Reading mutations in a nanobody against a Stage 0 sporulation protein A homolog

The target is a bacterial Stage 0 sporulation protein A homolog: MKKTILVIDDSPFVVNQIKEITAHTEYEVIGHAKTGEAGIEIFKELHPDIITLDIIMPGIDGMETAKEILNLDADANILMLSSLCDNGTLEEVKSIGLKYLLPKPIEAGLLLATFELLTKR

The starting nanobody, numbered sequentially along its chain, is: EVQLVESGGGLVQPGRSLTLSCAASGFTVSSNVMTWYRQAPGKQRELVAFIFGSYTIYADSVKGRFTISRDNAKNSIYLQMNSLRPEDTALYYCAAYILDPGGRNRVKKYWGQGTQVTVSS

Backbone model:
Amino acid sequence: MKKTILVIDDSPFVVNQIKEITAHTEYEVIGHAKTGEAGIEIFKELHPDIITLDIIMPGIDGMETAKEILNLDADANILMLSSLCDNGTLEEVKSIGLKYLLPKPIEAGLLLATFELLTKR
Amino acid sequence: EVQLVESGGGLVQPGRSLTLSCAASGFTVSSNVMTWYRQAPGKQRELVAFIFGSYTIYADSVKGRFTISRDNAKNSIYLQMNSLRPEDTALYYCAAYILDPGGRNRVKKYWGQGTQVTVSS
């Protein structure tokens, strides 16, 4: 069975990029949300194995979105994405209990290697 | 054309250190995600650490004890393993995530032969 991905990102380019990277892998994008609030609702419905989550979005931001998802499921596998990938941002991500922050633009090998660590396989 | 050759494995006592090496040819290590995996007897192969650019990421089981590094001049990566435990006993593999020449964000994984690490009294 493929491992499932929910993409929470307001950019259709990013969603398509992740779909392309995963097209011939053990991963499959099964949902997409353009806002944190919509992402939380889809998370409840789909129970994805992985969530990729943009930090900067309209509405509630990605950090608040991640906190809400972790309140719903403390074991949720959330990978944060940001065009601002500095030590301060990484420390903030770690402060809410997450482990991984990757830069934009997305590098395919880095994404797949990080997915593997997230899912402990 | 692509080759990965691991070395540096051996038998060591708990609490001691080892350094594994992986020499690469047919591509440049600085331009690709480079990884260490391990496979313990009777278990599936698991990702241990990876490096890409300035990013280094570790599995929880080795964080704080293992360090991945890269030497671009020798086209090689290393795994410094400190405070070794019996549960670190495994066949250790170097692997590379290389973008498929056909494009479209497809990644192909290339493997070395492995080097055995045994941690035992």

Every structure and outcome here is a computed prediction, not an experimental measurement.

Problem 1. With Phe52→Tyr in the binder's CDR2, is predicted binding tightened or loosened?

Solution. Tightened, by the look of it, and this variant becomes the parent sequence. Both rings lie against target Glu107 and Leu110. The added hydroxyl may suit the polar glutamate, but no new contact explains the gain.

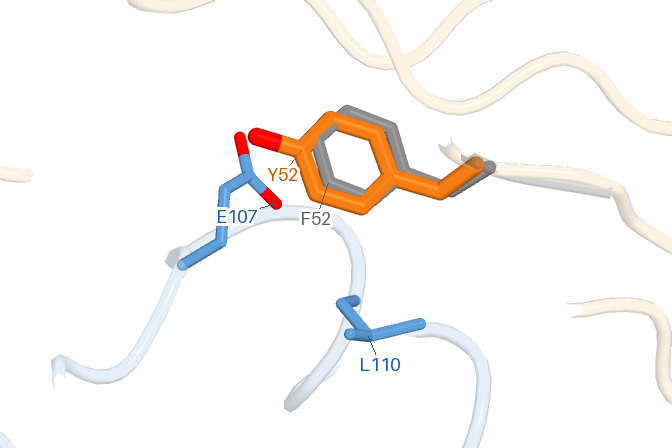
Phe52→Tyr, with the old side chain gray, the new one orange, and target Glu107 and Leu110 blue. Here and below, any dashes link polar atoms that lie close in one sampled model; the text goes by what most predictions agree on, which may be fewer bonds.

Problem 2. Tell me if Asn105→Met + Arg106→Asn, in CDR3, compromises binding.

Solution. Yes, predicted binding is severely compromised. Met105 still touches target Glu20 and Ile21 but loses asparagine's hydrogen bond to Glu20. The shorter Asn106 only grazes target His24, where arginine rested. Either loss could matter, and the parent sequence stays.

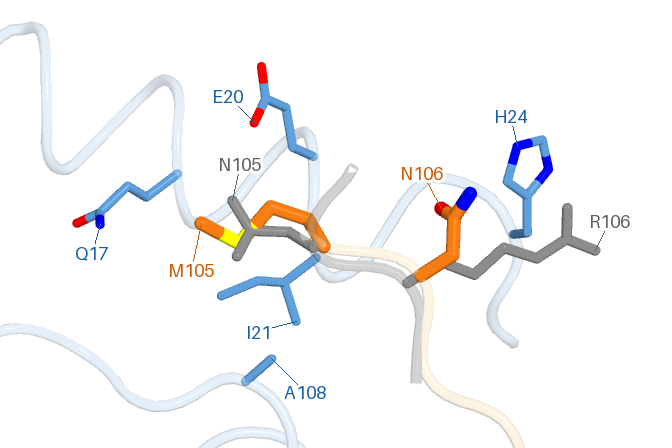
Asn105→Met + Arg106→Asn near target Glu20, Ile21 and His24.

Problem 3. I need a binder at least as good as the parent sequence. Does Phe50→Glu + Tyr97→Arg clear that bar?

Solution. No, it is predicted to fall far short. In the parent sequence, Phe50 of CDR2 covers target Leu110, Ala113, Thr114 and Leu117, while Tyr97 of CDR3 meets target Gly109, Leu112 and Ala113 and hydrogen-bonds to Glu116. The variant cannot be placed reliably, but two charges plausibly suit this largely nonpolar helix poorly.

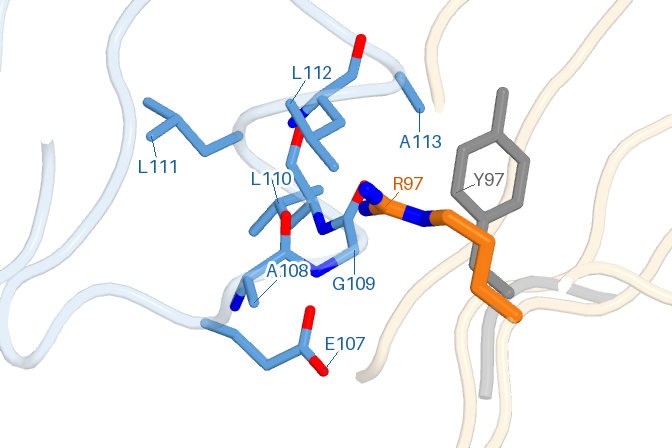
Tyr97→Arg, laid onto the parent's pose, near target Gly109, Leu112 and Ala113.

Problem 4. With Tyr55→Leu + Arg106→Leu, does modelled binding tighten or loosen?

Solution. It loosens greatly. In CDR2, position 55 trades contact with target Pro103 for Leu110. Binder Leu106 still meets target His24 but lacks arginine's charge. The two effects cannot be separated here.

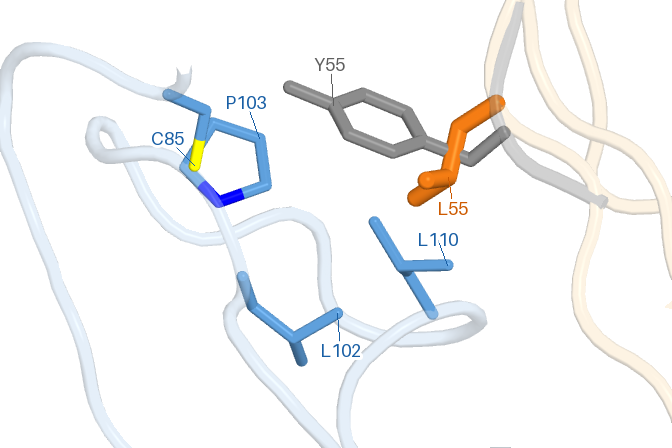
Tyr55→Leu beside target Pro103 and Leu110.

Problem 5. Tell me if Arg106→Tyr alone compromises binding.

Solution. Yes, badly, according to the prediction. Arginine rests against target His24, whereas the tyrosine variant has no dependable pose. This site seems to prefer a long, flexible, positive side chain.

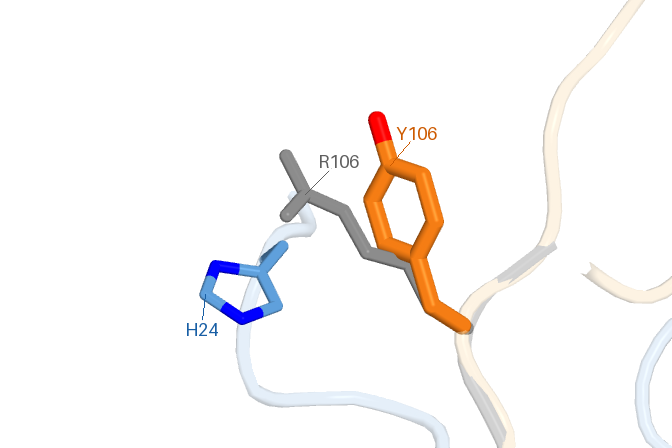
Arg106→Tyr beside target His24.

Problem 6. Does Tyr52→Lys + Arg104→Tyr at least match the parent sequence?

Solution. No, its computed binding is far weaker. The mutations remove a ring lying on target Glu107 and Leu110 and a CDR3 arginine that forms a salt bridge with target Glu20. Where the replacements sit is uncertain.

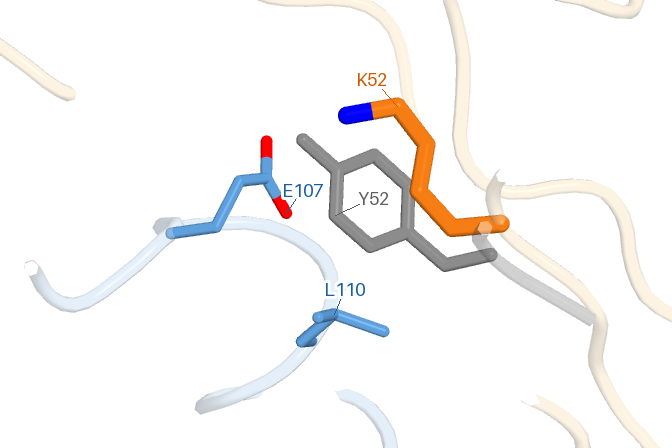
Tyr52→Lys beside target Glu107 and Leu110.

Problem 7. With Arg104→Tyr alone, is predicted binding tightened or loosened?

Solution. Loosened, by a wide margin. Neutral tyrosine only brushes target Glu20, so the missing salt bridge is a likely cause. This mutation could account for the previous result by itself, leaving the effect of binder Lys52 unknown.

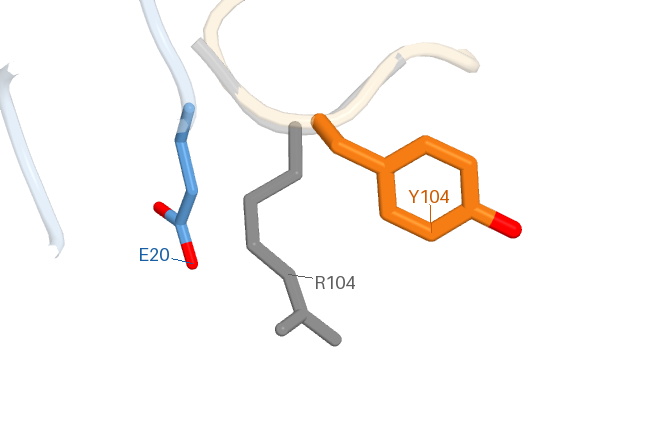
Arg104→Tyr beside target Glu20.

Problem 8. Tell me if Tyr52→Phe + Ile57→Met, in CDR2, compromises binding.

Solution. It doesn't; it strengthens predicted binding and gives the new parent sequence. Phe52 keeps the contacts with target Glu107 and Leu110. Since it merely restores the starting residue, the gain points to Met57. Methionine stays on target Tyr100 and gives up isoleucine's contact with Leu117. Its flexible, unbranched chain may fit better, though the contacts alone do not show why.

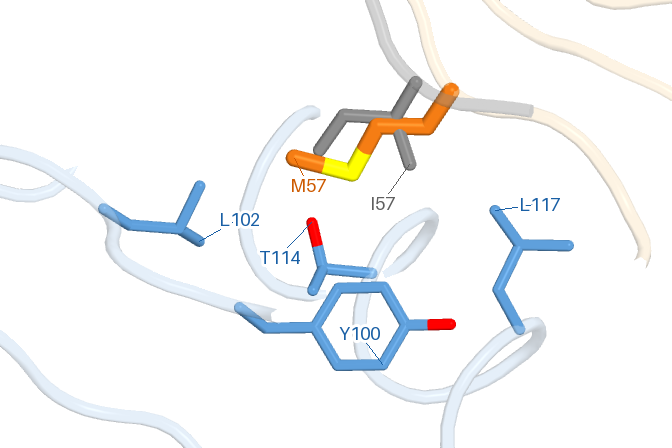
Ile57→Met among target Tyr100, Leu102, Thr114 and Leu117.

Problem 9. I need to equal the parent sequence or do better. Does Tyr55→Ile + Asp100→Leu clear that bar?

Solution. Yes, it surpasses it in the prediction, and both mutations are carried forward. Ile55 touches target Pro103 and Leu110, as tyrosine does in the parent, and binder Met57 now reaches target Thr114. Position 100 in CDR3 makes no lasting target contact before or after. Isoleucine may suit the nonpolar patch, or leucine may influence the loop's shape, but neither is tested alone.

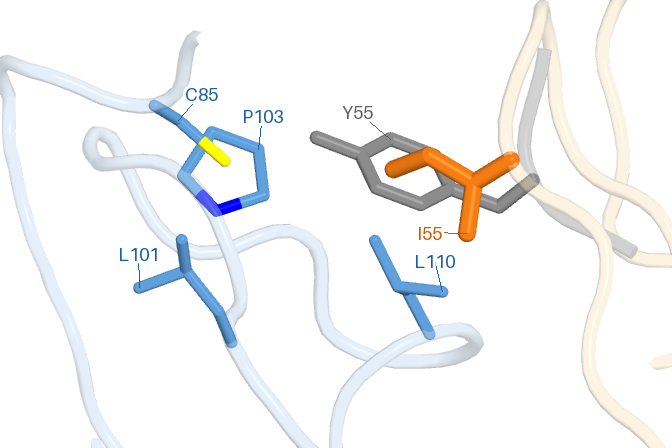
Tyr55→Ile beside target Pro103 and Leu110.

Problem 10. With Met57→Tyr + Asn105→Thr, is binding expected to tighten or loosen?

Solution. To loosen sharply. In the parent sequence, Met57 contacts target Tyr100 and Thr114, and Asn105 contacts target Glu20, Ile21 and Ala108. A bulky ring or a branched threonine might fit poorly, but the variant's pose is too uncertain to tell.

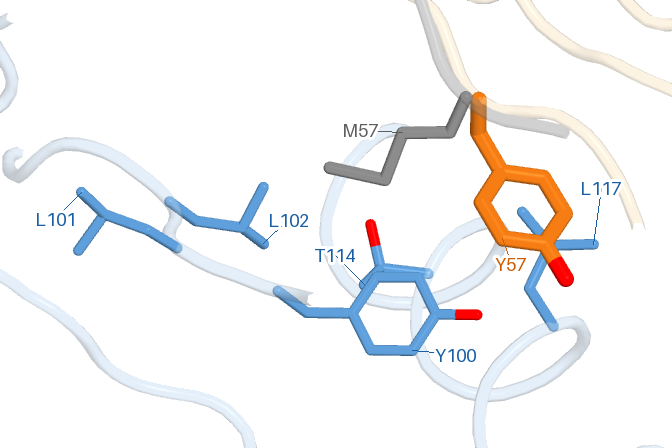
Met57→Tyr, laid onto the parent's pose, near target Tyr100 and Thr114.

Problem 11. Tell me if Tyr97→Arg + Leu99→Asp, in CDR3, compromises binding.

Solution. No, predicted binding is about the same, and the parent sequence stays. Arg97 replaces the hydrogen bond to target Glu116 with a salt bridge but loses target Leu112. Leu99 only skims target Ala108, while Asp99 brings a like charge near target Glu107. Binder Leu47 and Val107 also lose contacts. The salt bridge may offset these costs.

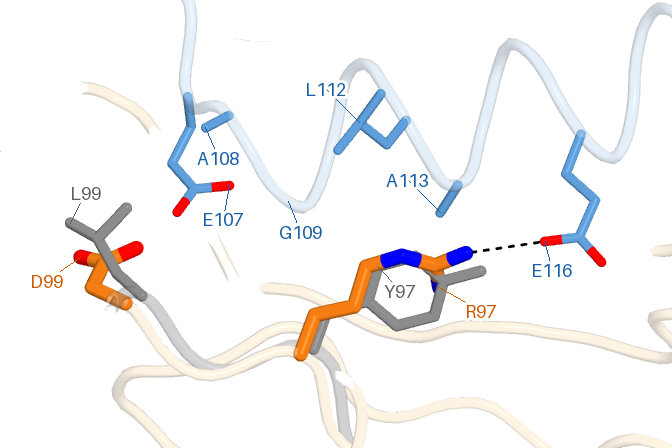
Tyr97→Arg + Leu99→Asp near target Glu107, Leu112 and Glu116.

Problem 12. Is Met57→Asn + Gly103→Ser at least as good as the parent sequence?

Solution. Yes, it roughly matches it in the prediction, without replacing it. Asn57 keeps target Tyr100 but loses Thr114, and Ser103 in CDR3 gives up glycine's faint touch on target Glu20. Binder Asn105 gains a hydrogen bond to target Gln17, perhaps balancing the lost links from binder Tyr97 to target Glu116 and from binder Val107 to target Leu112.

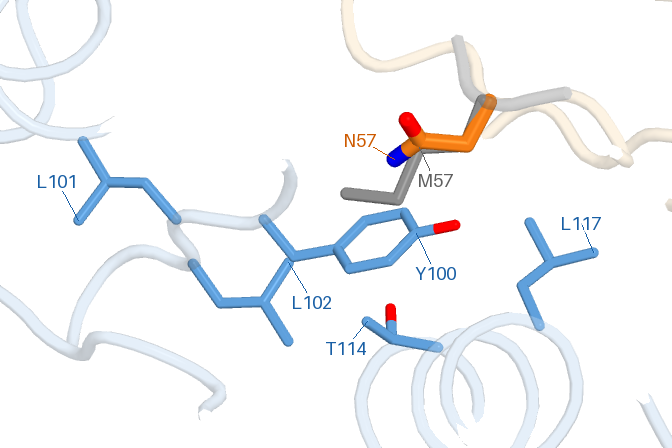
Met57→Asn near target Tyr100 and Thr114.

Problem 13. With Val33→Ile + Phe52→Leu, is modelled binding tightened or loosened?

Solution. Greatly loosened. Ile33 in CDR1 keeps valine's contacts with target Gly109 and Leu110, while Leu52 holds target Leu110 but loses Glu107. Binder Met57 and Val107 shed contacts too, suggesting that extra bulk at 33 or the missing ring at 52 shifts the wider fit.

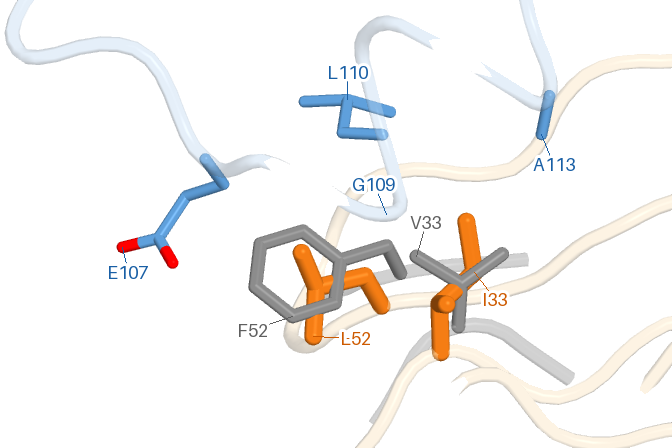
Val33→Ile + Phe52→Leu near target Glu107, Gly109 and Leu110.

Problem 14. Tell me if Ile55→His + Leu99→Ile compromises binding.

Solution. Yes, predicted binding is compromised. His55 keeps target Pro103 but loses Leu110, and position 99 grazes target Glu107 instead of Ala108. Binder Met57, Tyr97 and Val107 also lose interactions, which a new hydrogen bond from Asn105 to target Gln17 apparently cannot make up for.

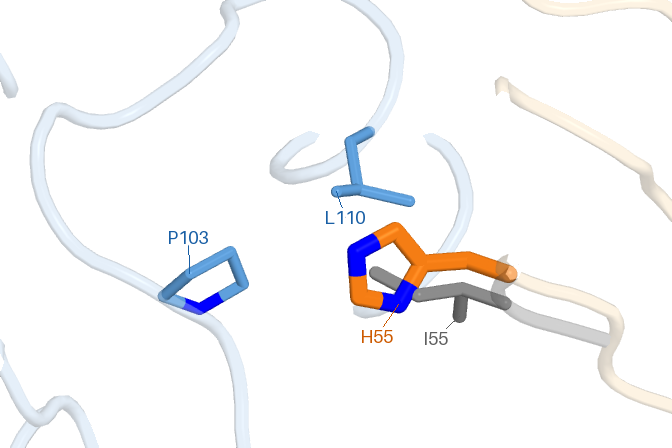
Ile55→His beside target Pro103 and Leu110.

Problem 15. Does Phe52→Met + Tyr97→Gln clear the bar set by the parent sequence?

Solution. No, it is predicted to fall short. Met52 preserves the contacts with target Glu107 and Leu110. Gln97 retains only target Gly109, losing Leu112, Ala113 and the hydrogen bond to Glu116, and binder Leu47 leaves target Ala113. Thinner coverage of the helix is a plausible cause, though either mutation may contribute.

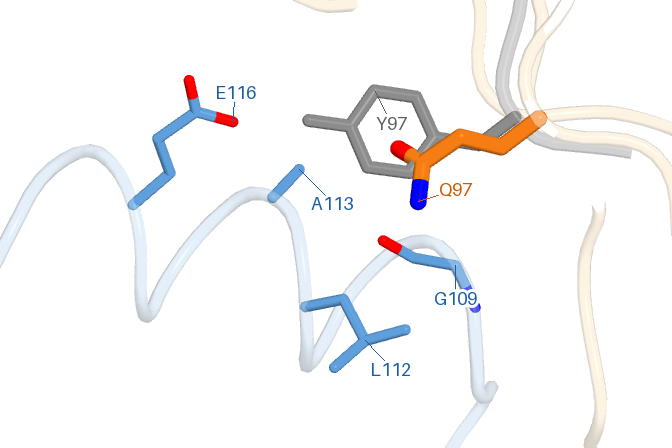
Tyr97→Gln near target Gly109, Leu112, Ala113 and Glu116.

Problem 16. With Val33→Ile + Arg104→Lys, does predicted binding tighten or loosen?

Solution. It loosens a great deal. Ile33 still meets target Gly109 and Leu110, and Lys104 only skims target Glu20, as arginine does in this parent. The contacts do not explain so large a loss from such conservative mutations.

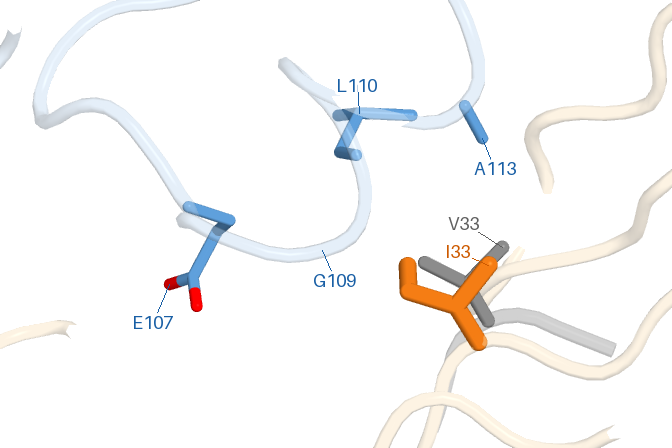
Val33→Ile beside target Gly109 and Leu110.

Problem 17. Tell me if Ile55→His alone compromises binding.

Solution. Yes, computed binding is weaker. Histidine touches both target Pro103 and Leu110, but binder Met57 loses target Thr114, as in the other His55 variant. A polar ring probably suits this nonpolar patch less well than isoleucine and may unsettle its neighbor.

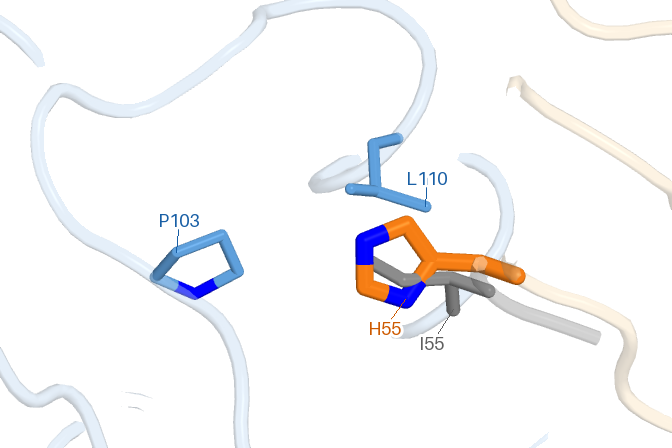
Ile55→His with target Pro103 and Leu110.

The best design in the series comes from trial 9. It differs from the start by Tyr55→Ile + Ile57→Met + Asp100→Leu and is predicted to bind far better.

Its sequence is: EVQLVESGGGLVQPGRSLTLSCAASGFTVSSNVMTWYRQAPGKQRELVAFIFGSITMYADSVKGRFTISRDNAKNSIYLQMNSLRPEDTALYYCAAYILLPGGRNRVKKYWGQGTQVTVSS

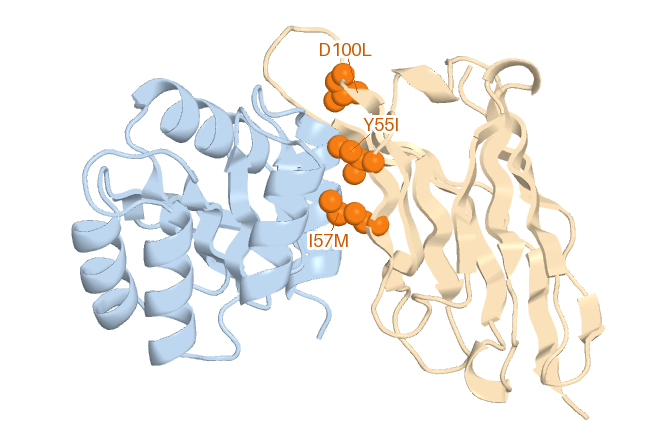
The whole final complex, with the target pale blue, the binder pale orange, and side chains that differ from the start as orange spheres.

The predictions favor a binder that covers the target helix from Ala108 to Leu117 with nonpolar and aromatic side chains, here Val33, Leu47, Phe50, Phe52, Tyr97 and Val107. Polar partners border this core. Binder Tyr37, Tyr97 and Lys109 engage target Glu116, while framework Glu46 and Asp60 form salt bridges with target Lys120 and Lys99, respectively. Many of these positions are never varied, so their roles rest on the modelled structure alone.

In CDR2, the predictions favor a ring at 52, with tyrosine ahead of phenylalanine in the only direct comparison, isoleucine over histidine at 55, and methionine over isoleucine at 57. In CDR3, they favor keeping Arg104, Asn105 and Arg106 facing target Glu20, Ile21 and His24. Binder Asn57 and Arg97 are each tolerated in one pairing, without a gain.

The clearest things to avoid in the binder are tyrosine at 104 or 106 and histidine at 55, each of which weakens predicted binding alone. Isoleucine at 33, glutamate at 50, nonaromatic residues at 52, tyrosine at 57, glutamine at 97 and replacements of Asn105 also call for caution, though that evidence comes only from paired mutations.